The binder covered a mostly loop-built surface of a 2Fe-2S ferredoxin from Cytophagales, where a cysteine-bearing loop lay beside basic side chains and exposed aromatic rings.

Target sequence: MPQIVIENLFNLRINSTSVHRKVIEIIHENGIDWMHACGKKGRCTTCKIILKSGEENLSPPSKPELDFLKQGRLRAGERLACQAELSSGEIVVRVGKFNKFPHIQYSE

Starting binder, an 82-residue minibinder: GNYAESEEVLDFLEELDAELQKNGPDKPVKKSDALRVAKRLMRKHGLPPTKRFMRKLDRRLPGPEVPALMVVHMAHRVFEEQ

Predicted starting complex, target first:
Amino acid sequence: MPQIVIENLFNLRINSTSVHRKVIEIIHENGIDWMHACGKKGRCTTCKIILKSGEENLSPPSKPELDFLKQGRLRAGERLACQAELSSGEIVVRVGKFNKFPHIQYSE
Amino acid sequence: GNYAESEEVLDFLEELDAELQKNGPDKPVKKSDALRVAKRLMRKHGLPPTKRFMRKLDRRLPGPEVPALMVVHMAHRVFEEQ
């Protein structure tokens, strides 16, 4: 069962019920708020995640993600949650400092 | 709902994201500048920046400086409330 650990949200572990699901969809279906805009279509960078481990379990970077990396709007170790698909296993992610919501208590 | 997914709104949000981060990602922006830029770009894309819309957006942004990503997200959230 694919799993996501959100390290700086008290190591919260969430599950997907299916493979090849977008990371943002897994996060939202587990009732966790995460920034997103532009219809989750990779047209903006609001849904950034900081990937700490498990890159081998994610789909390769999409064309929008590669374009943002080239532009410097996405950095190494970052993915867009609306583009990355989790196929199996586990990933560990962090909410970036500038992606934090004021209404959520993070562990860091 | 469907209005927040229109091409005009999505084009606006894409350009807002790029404009607010033109000096690099992960930098705070002045809320007053962000609101001014958002208003200008809404007009460019045929989206009226009503006083009600701008007030709702302002209320969702804490402090005099905010993350650019938060401005883009909250603008989308205000459209979703329409």

All structures and binding outcomes here were computed predictions, and none was measured. Each variant was built on the best design so far, called the baseline, and compared with it.

The first variant paired L10V with A18V, and the predicted effect on binding was neutral. In the binder's first helix, position 10 traded contact with the target's C38 for contact with R43, while position 18 still only grazed the target's R73. The binder's E7 lost its salt bridge to R43 at no evident net cost. Neither swap was kept.

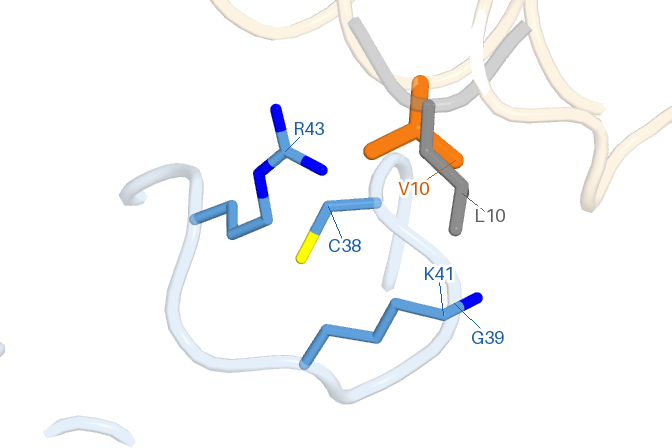
L10V is shown near the target's C38 and R43, with the old side chain in gray, the new one in orange and target residues in blue. Only one of the repeated predictions is pictured each time, with dashes for its possible hydrogen bonds; the description keeps to bonds found in a majority of the models.

With K51S introduced, the predicted affinity held steady. This position in the third helix had no lasting contact with the target as either lysine or serine, which probably explained the indifference. The baseline stayed.

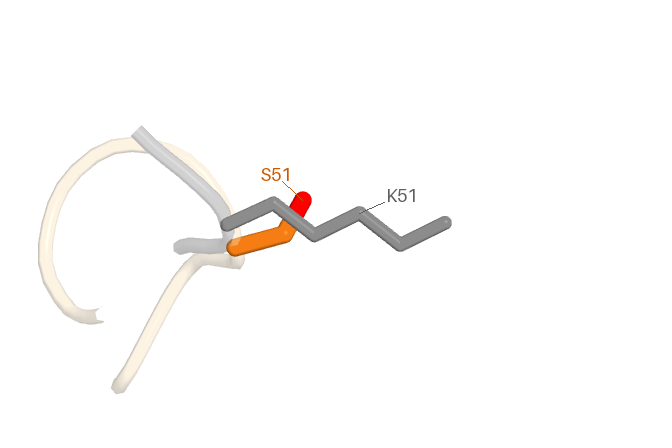
K51S is shown, with no target residue near enough to draw.

In the P28L variant, the binder's modelled hold on the target was stronger. Proline in the first strand had only brushed the target's F98, whereas leucine reached far enough to rest against the ring, plausibly burying more nonpolar surface. The binder's P25 also gained contact with the target's R73, and its P62 and M70 with the target's P102. This became the baseline.

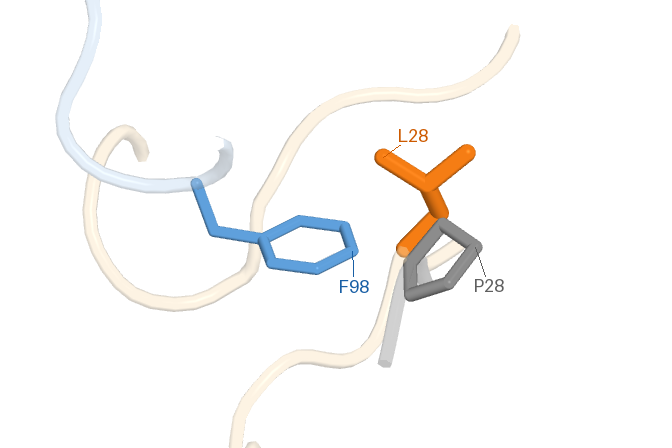
P28L is shown with the target's F98.

D26L was evaluated next, and the predicted effect was strongly unfavorable. This loop aspartate had formed salt bridges with the target's K48 and R75, despite sitting near the like charge of E78. Leucine kept the contact with the target's F98 but could not pair with the basic residues, a loss that new contacts elsewhere apparently could not repay. The swap was dropped.

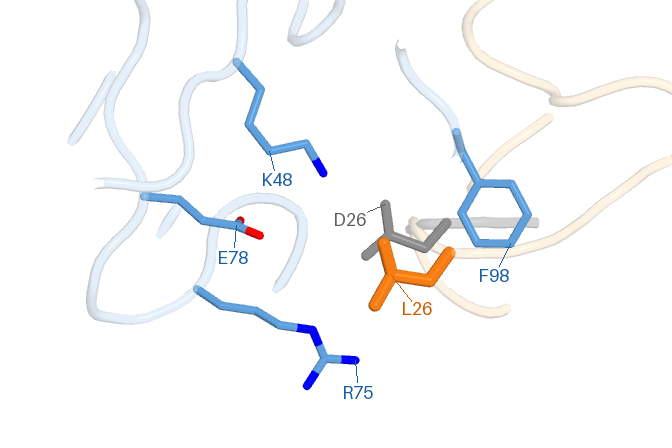
D26L is shown with the target's K48, R75, E78 and F98.

Judged against the baseline, the variant with E14R and P25L had a much looser predicted hold. In the first helix, E14 had formed a salt bridge with the target's R43; arginine brought a like charge and scarcely met it. Loop residue L25 touched the target's R75 as well as R73, while the binder's D26 lost its packing against R75. Charge reversal was a plausible cause, but the swaps were not separated, and both were discarded.

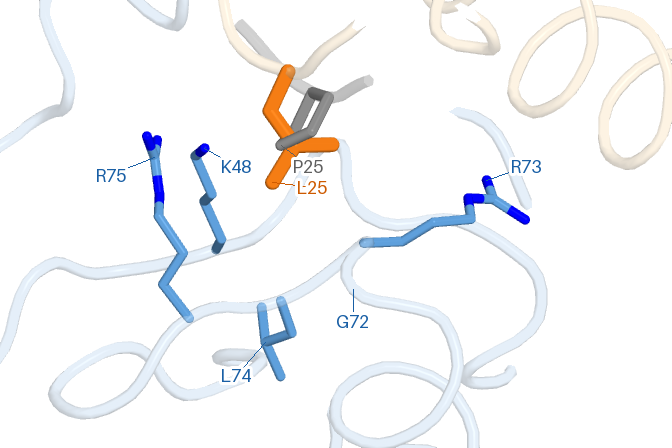
P25L is shown near the target's R73 and R75.

H76E came out as a neutral swap for predicted binding. Glutamate in the fourth helix lay against the target's A37, as histidine had. The binder's R77 lost a salt bridge with the target's D33, and its L10 picked up the target's K41, with no clear net effect. Histidine stayed.

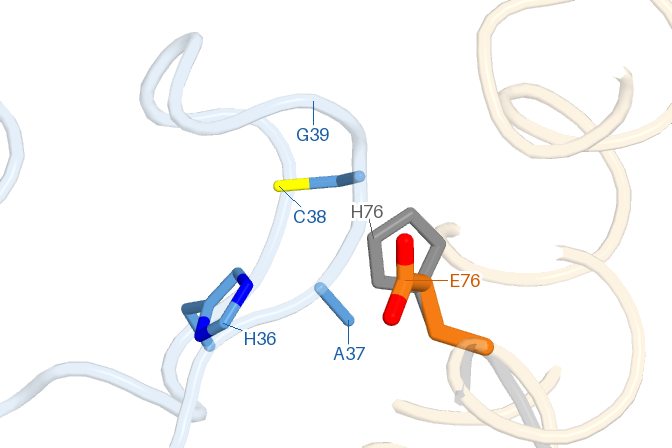
H76E is shown near the target's H36 and A37.

With E14K introduced, the predicted affinity fell. Lysine still lay along the target's R43, but the salt bridge was gone, as was the contact between the binder's M70 and the target's P102. This lone swap supported the inference that positive charge suited position 14 poorly. It was not kept.

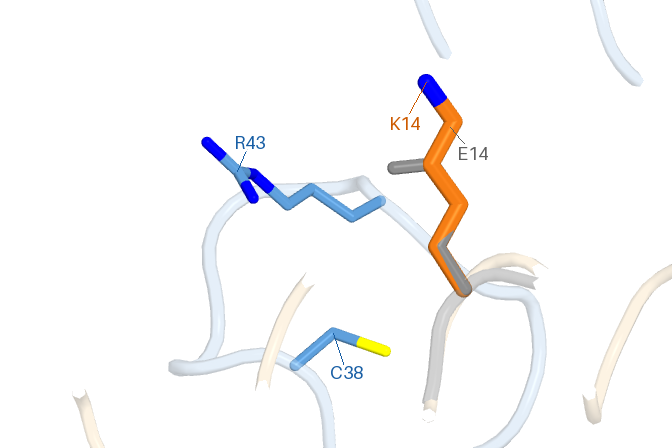
E14K is shown with the target's C38 and R43.

In the L10Y variant, the modelled hold was essentially unchanged. Tyrosine kept leucine's contact with the target's C38 and extended to G39. Together with the valine variant, this suggested that position 10 tolerated side chains of quite different sizes. Leucine was retained.

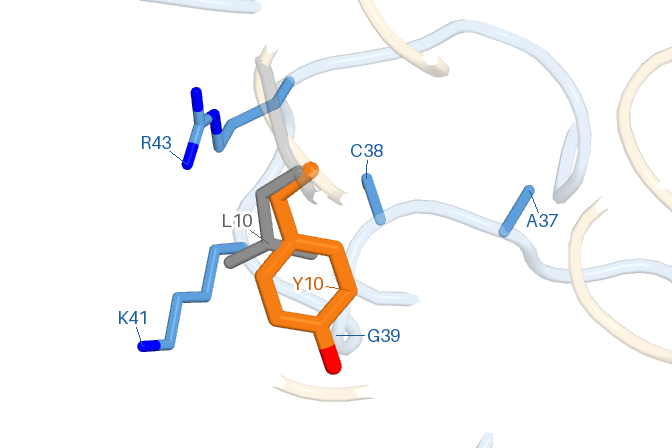
L10Y is shown near the target's C38, G39 and R43.

L69A and H76W were evaluated together, and the predicted effect was favorable. Both sat in the fourth helix. Alanine largely gave up leucine's contacts with the target's T46 and F98, while tryptophan spread across the target's H36 as well as A37. The broad ring may have covered that loop better, or the smaller residue may have let the helix settle, but neither swap was tested alone. Both entered the baseline.

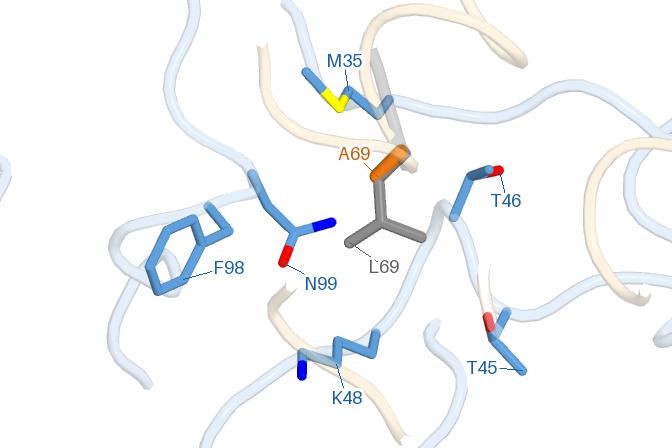
L69A is shown near the target's M35, T46 and F98.

Judged against that baseline, the variant with L13A and D17E had a firmer predicted hold. Position 13 in the first helix only skimmed the target's A37, before and after. One turn along, glutamate preserved aspartate's contact with the target's C44, its hydrogen bonds to the backbone and side chain of T45, and its salt bridge with R73, and added packing against T45. The binder's W76 reached the target's G39, though its Q21 lost a hydrogen bond to T45. The longer acid may have fitted better, but the gain belonged to the pair, and both were carried forward.

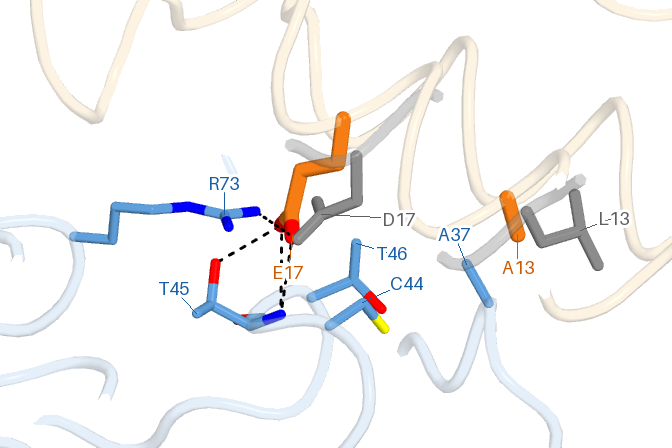
D17E and L13A are shown near the target's A37, C44, T45 and R73.

The combination of D11V and E14L amounted to a large downgrade in predicted binding. Both acids in the first helix had formed salt bridges with the target's R43, and their nonpolar replacements hardly reached it. Stripping charged partners from that arginine was the likely cost, though each swap's share was unknown. The acids stayed.

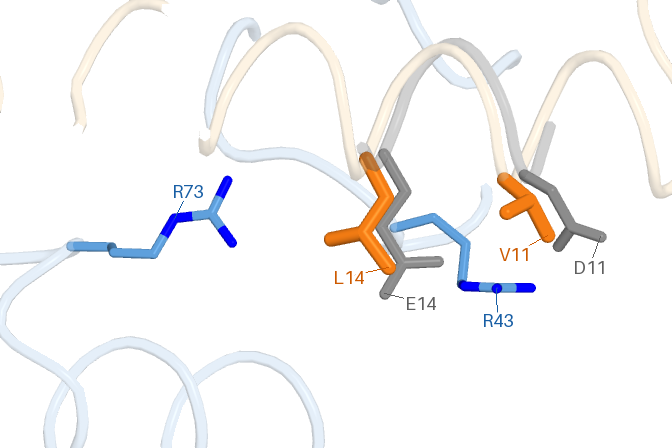
E14L and D11V are shown with the target's R43 and R73.

With E14N introduced, the predicted affinity stayed about level. Asparagine gave up the salt bridge to the target's R43 but lay against that residue and formed hydrogen bonds with its backbone and with the target's R73. These bonds seemed to compensate, suggesting that a suitable polar group could stand in for the charge at position 14. The baseline kept glutamate.

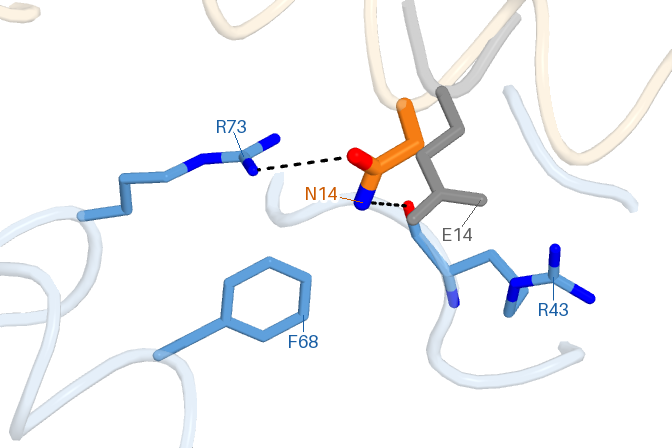
E14N is shown near the target's R43 and R73.

In the variant with E14Y and E17V, the modelled hold was far weaker. The swaps removed the acids that had engaged the target's R43, T45 and R73. No reliable binding arrangement emerged, so the new contacts could not be described or the loss assigned to either swap. Both were set aside.

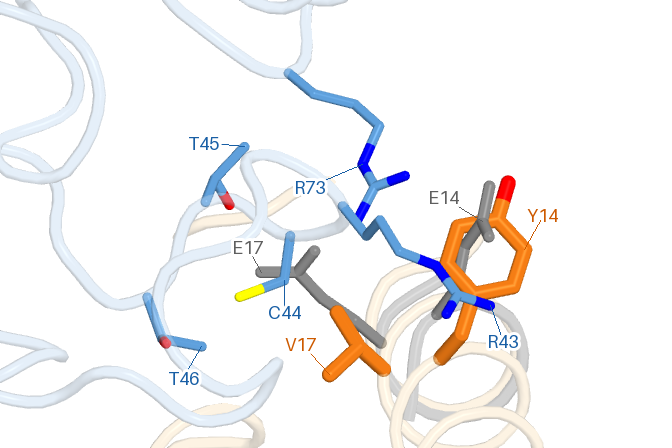
E17V and E14Y are shown near the target's R43, T45 and R73.

E17W was evaluated alone, and the predicted effect was strongly unfavorable. Tryptophan leaned on the target's C44 and T46 but lost glutamate's hydrogen bonds to T45 and its salt bridge with R73. This site appeared to need a charged hydrogen-bond acceptor, for which bulk was no substitute. Glutamate remained.

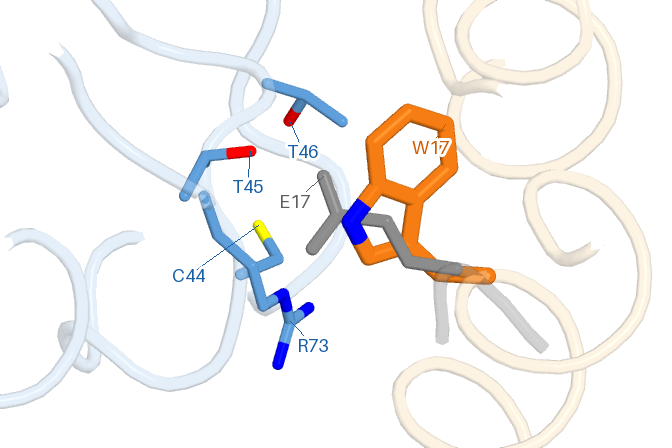
E17W is shown with the target's C44, T45, T46 and R73.

Judged against the baseline, the H73W variant had a looser predicted hold. Tryptophan in the fourth helix kept contact with the target's M35, H36 and F101 and added A37, but it lost histidine's hydrogen bond to the H36 backbone. The binder's P62, M74 and R77 also parted from the target's P102, F101 and D33, respectively, perhaps because the larger ring displaced its neighbors. The swap was dropped.

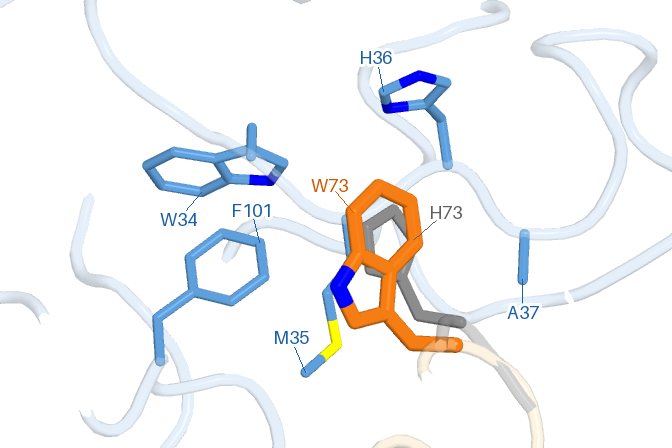
H73W is shown near the target's M35, H36, A37 and F101.

A13L with K27R made a neutral pair for predicted binding. The restored leucine only grazed the target's A37, and loop position 27 remained at the fringe of the target's F98. The binder's W76 lost contact with the target's G39. The result hinted that D17E had mattered more than L13A in the earlier gain, although K27R clouded the comparison. The baseline stayed.

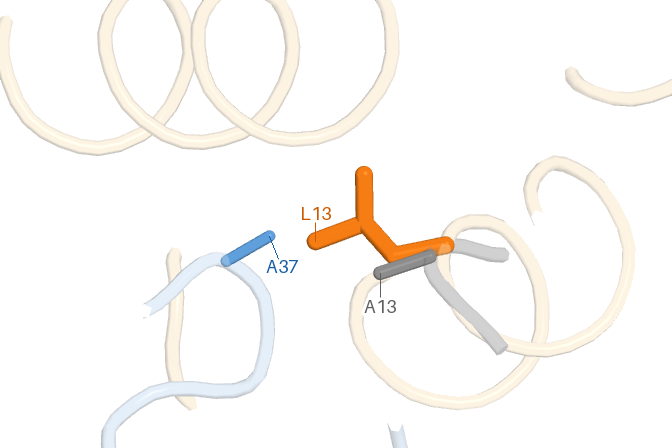
A13L is shown with the target's A37.

The best design overall carried L13A, D17E, P28L, L69A and H76W. Its predicted binding was far better than that of the start, and its interface was modelled with confidence.

Final sequence: GNYAESEEVLDFAEELEAELQKNGPDKLVKKSDALRVAKRLMRKHGLPPTKRFMRKLDRRLPGPEVPAAMVVHMAWRVFEEQ

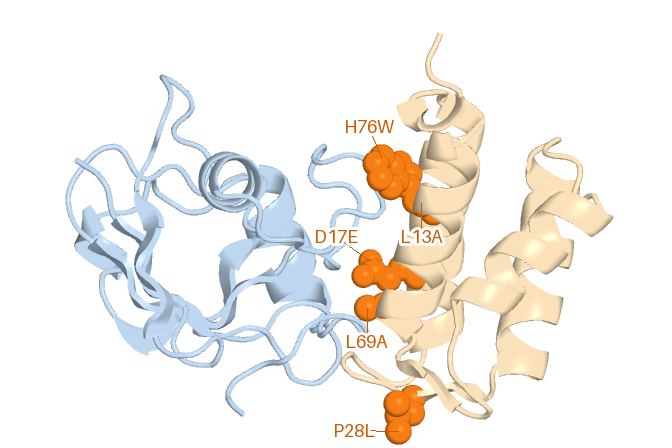
The final complex is shown with the target in pale blue, the binder in pale orange and side chains that differ from the start as orange spheres.

Against this target, the predictions favored a binder that met the basic residues with acids. That meant glutamate at binder position 17 for the target's T45 and R73, aspartate at 26 for K48 and R75, and acids at 11 and 14 for R43, with asparagine an acceptable alternative at 14. They also favored leucine at binder position 28 against the target's F98, histidine at 73 bonding to the target's H36 backbone, and tryptophan at 76 over the target's H36 and A37, the last supported only together with alanine at 69. Binder positions 10 and 51 tolerated the swaps tried. The changes to avoid, by these predictions, were positive charge at 14, nonpolar replacements for the acids at 17 and 26 or at 11 and 14 together, and tryptophan in place of the histidine at 73.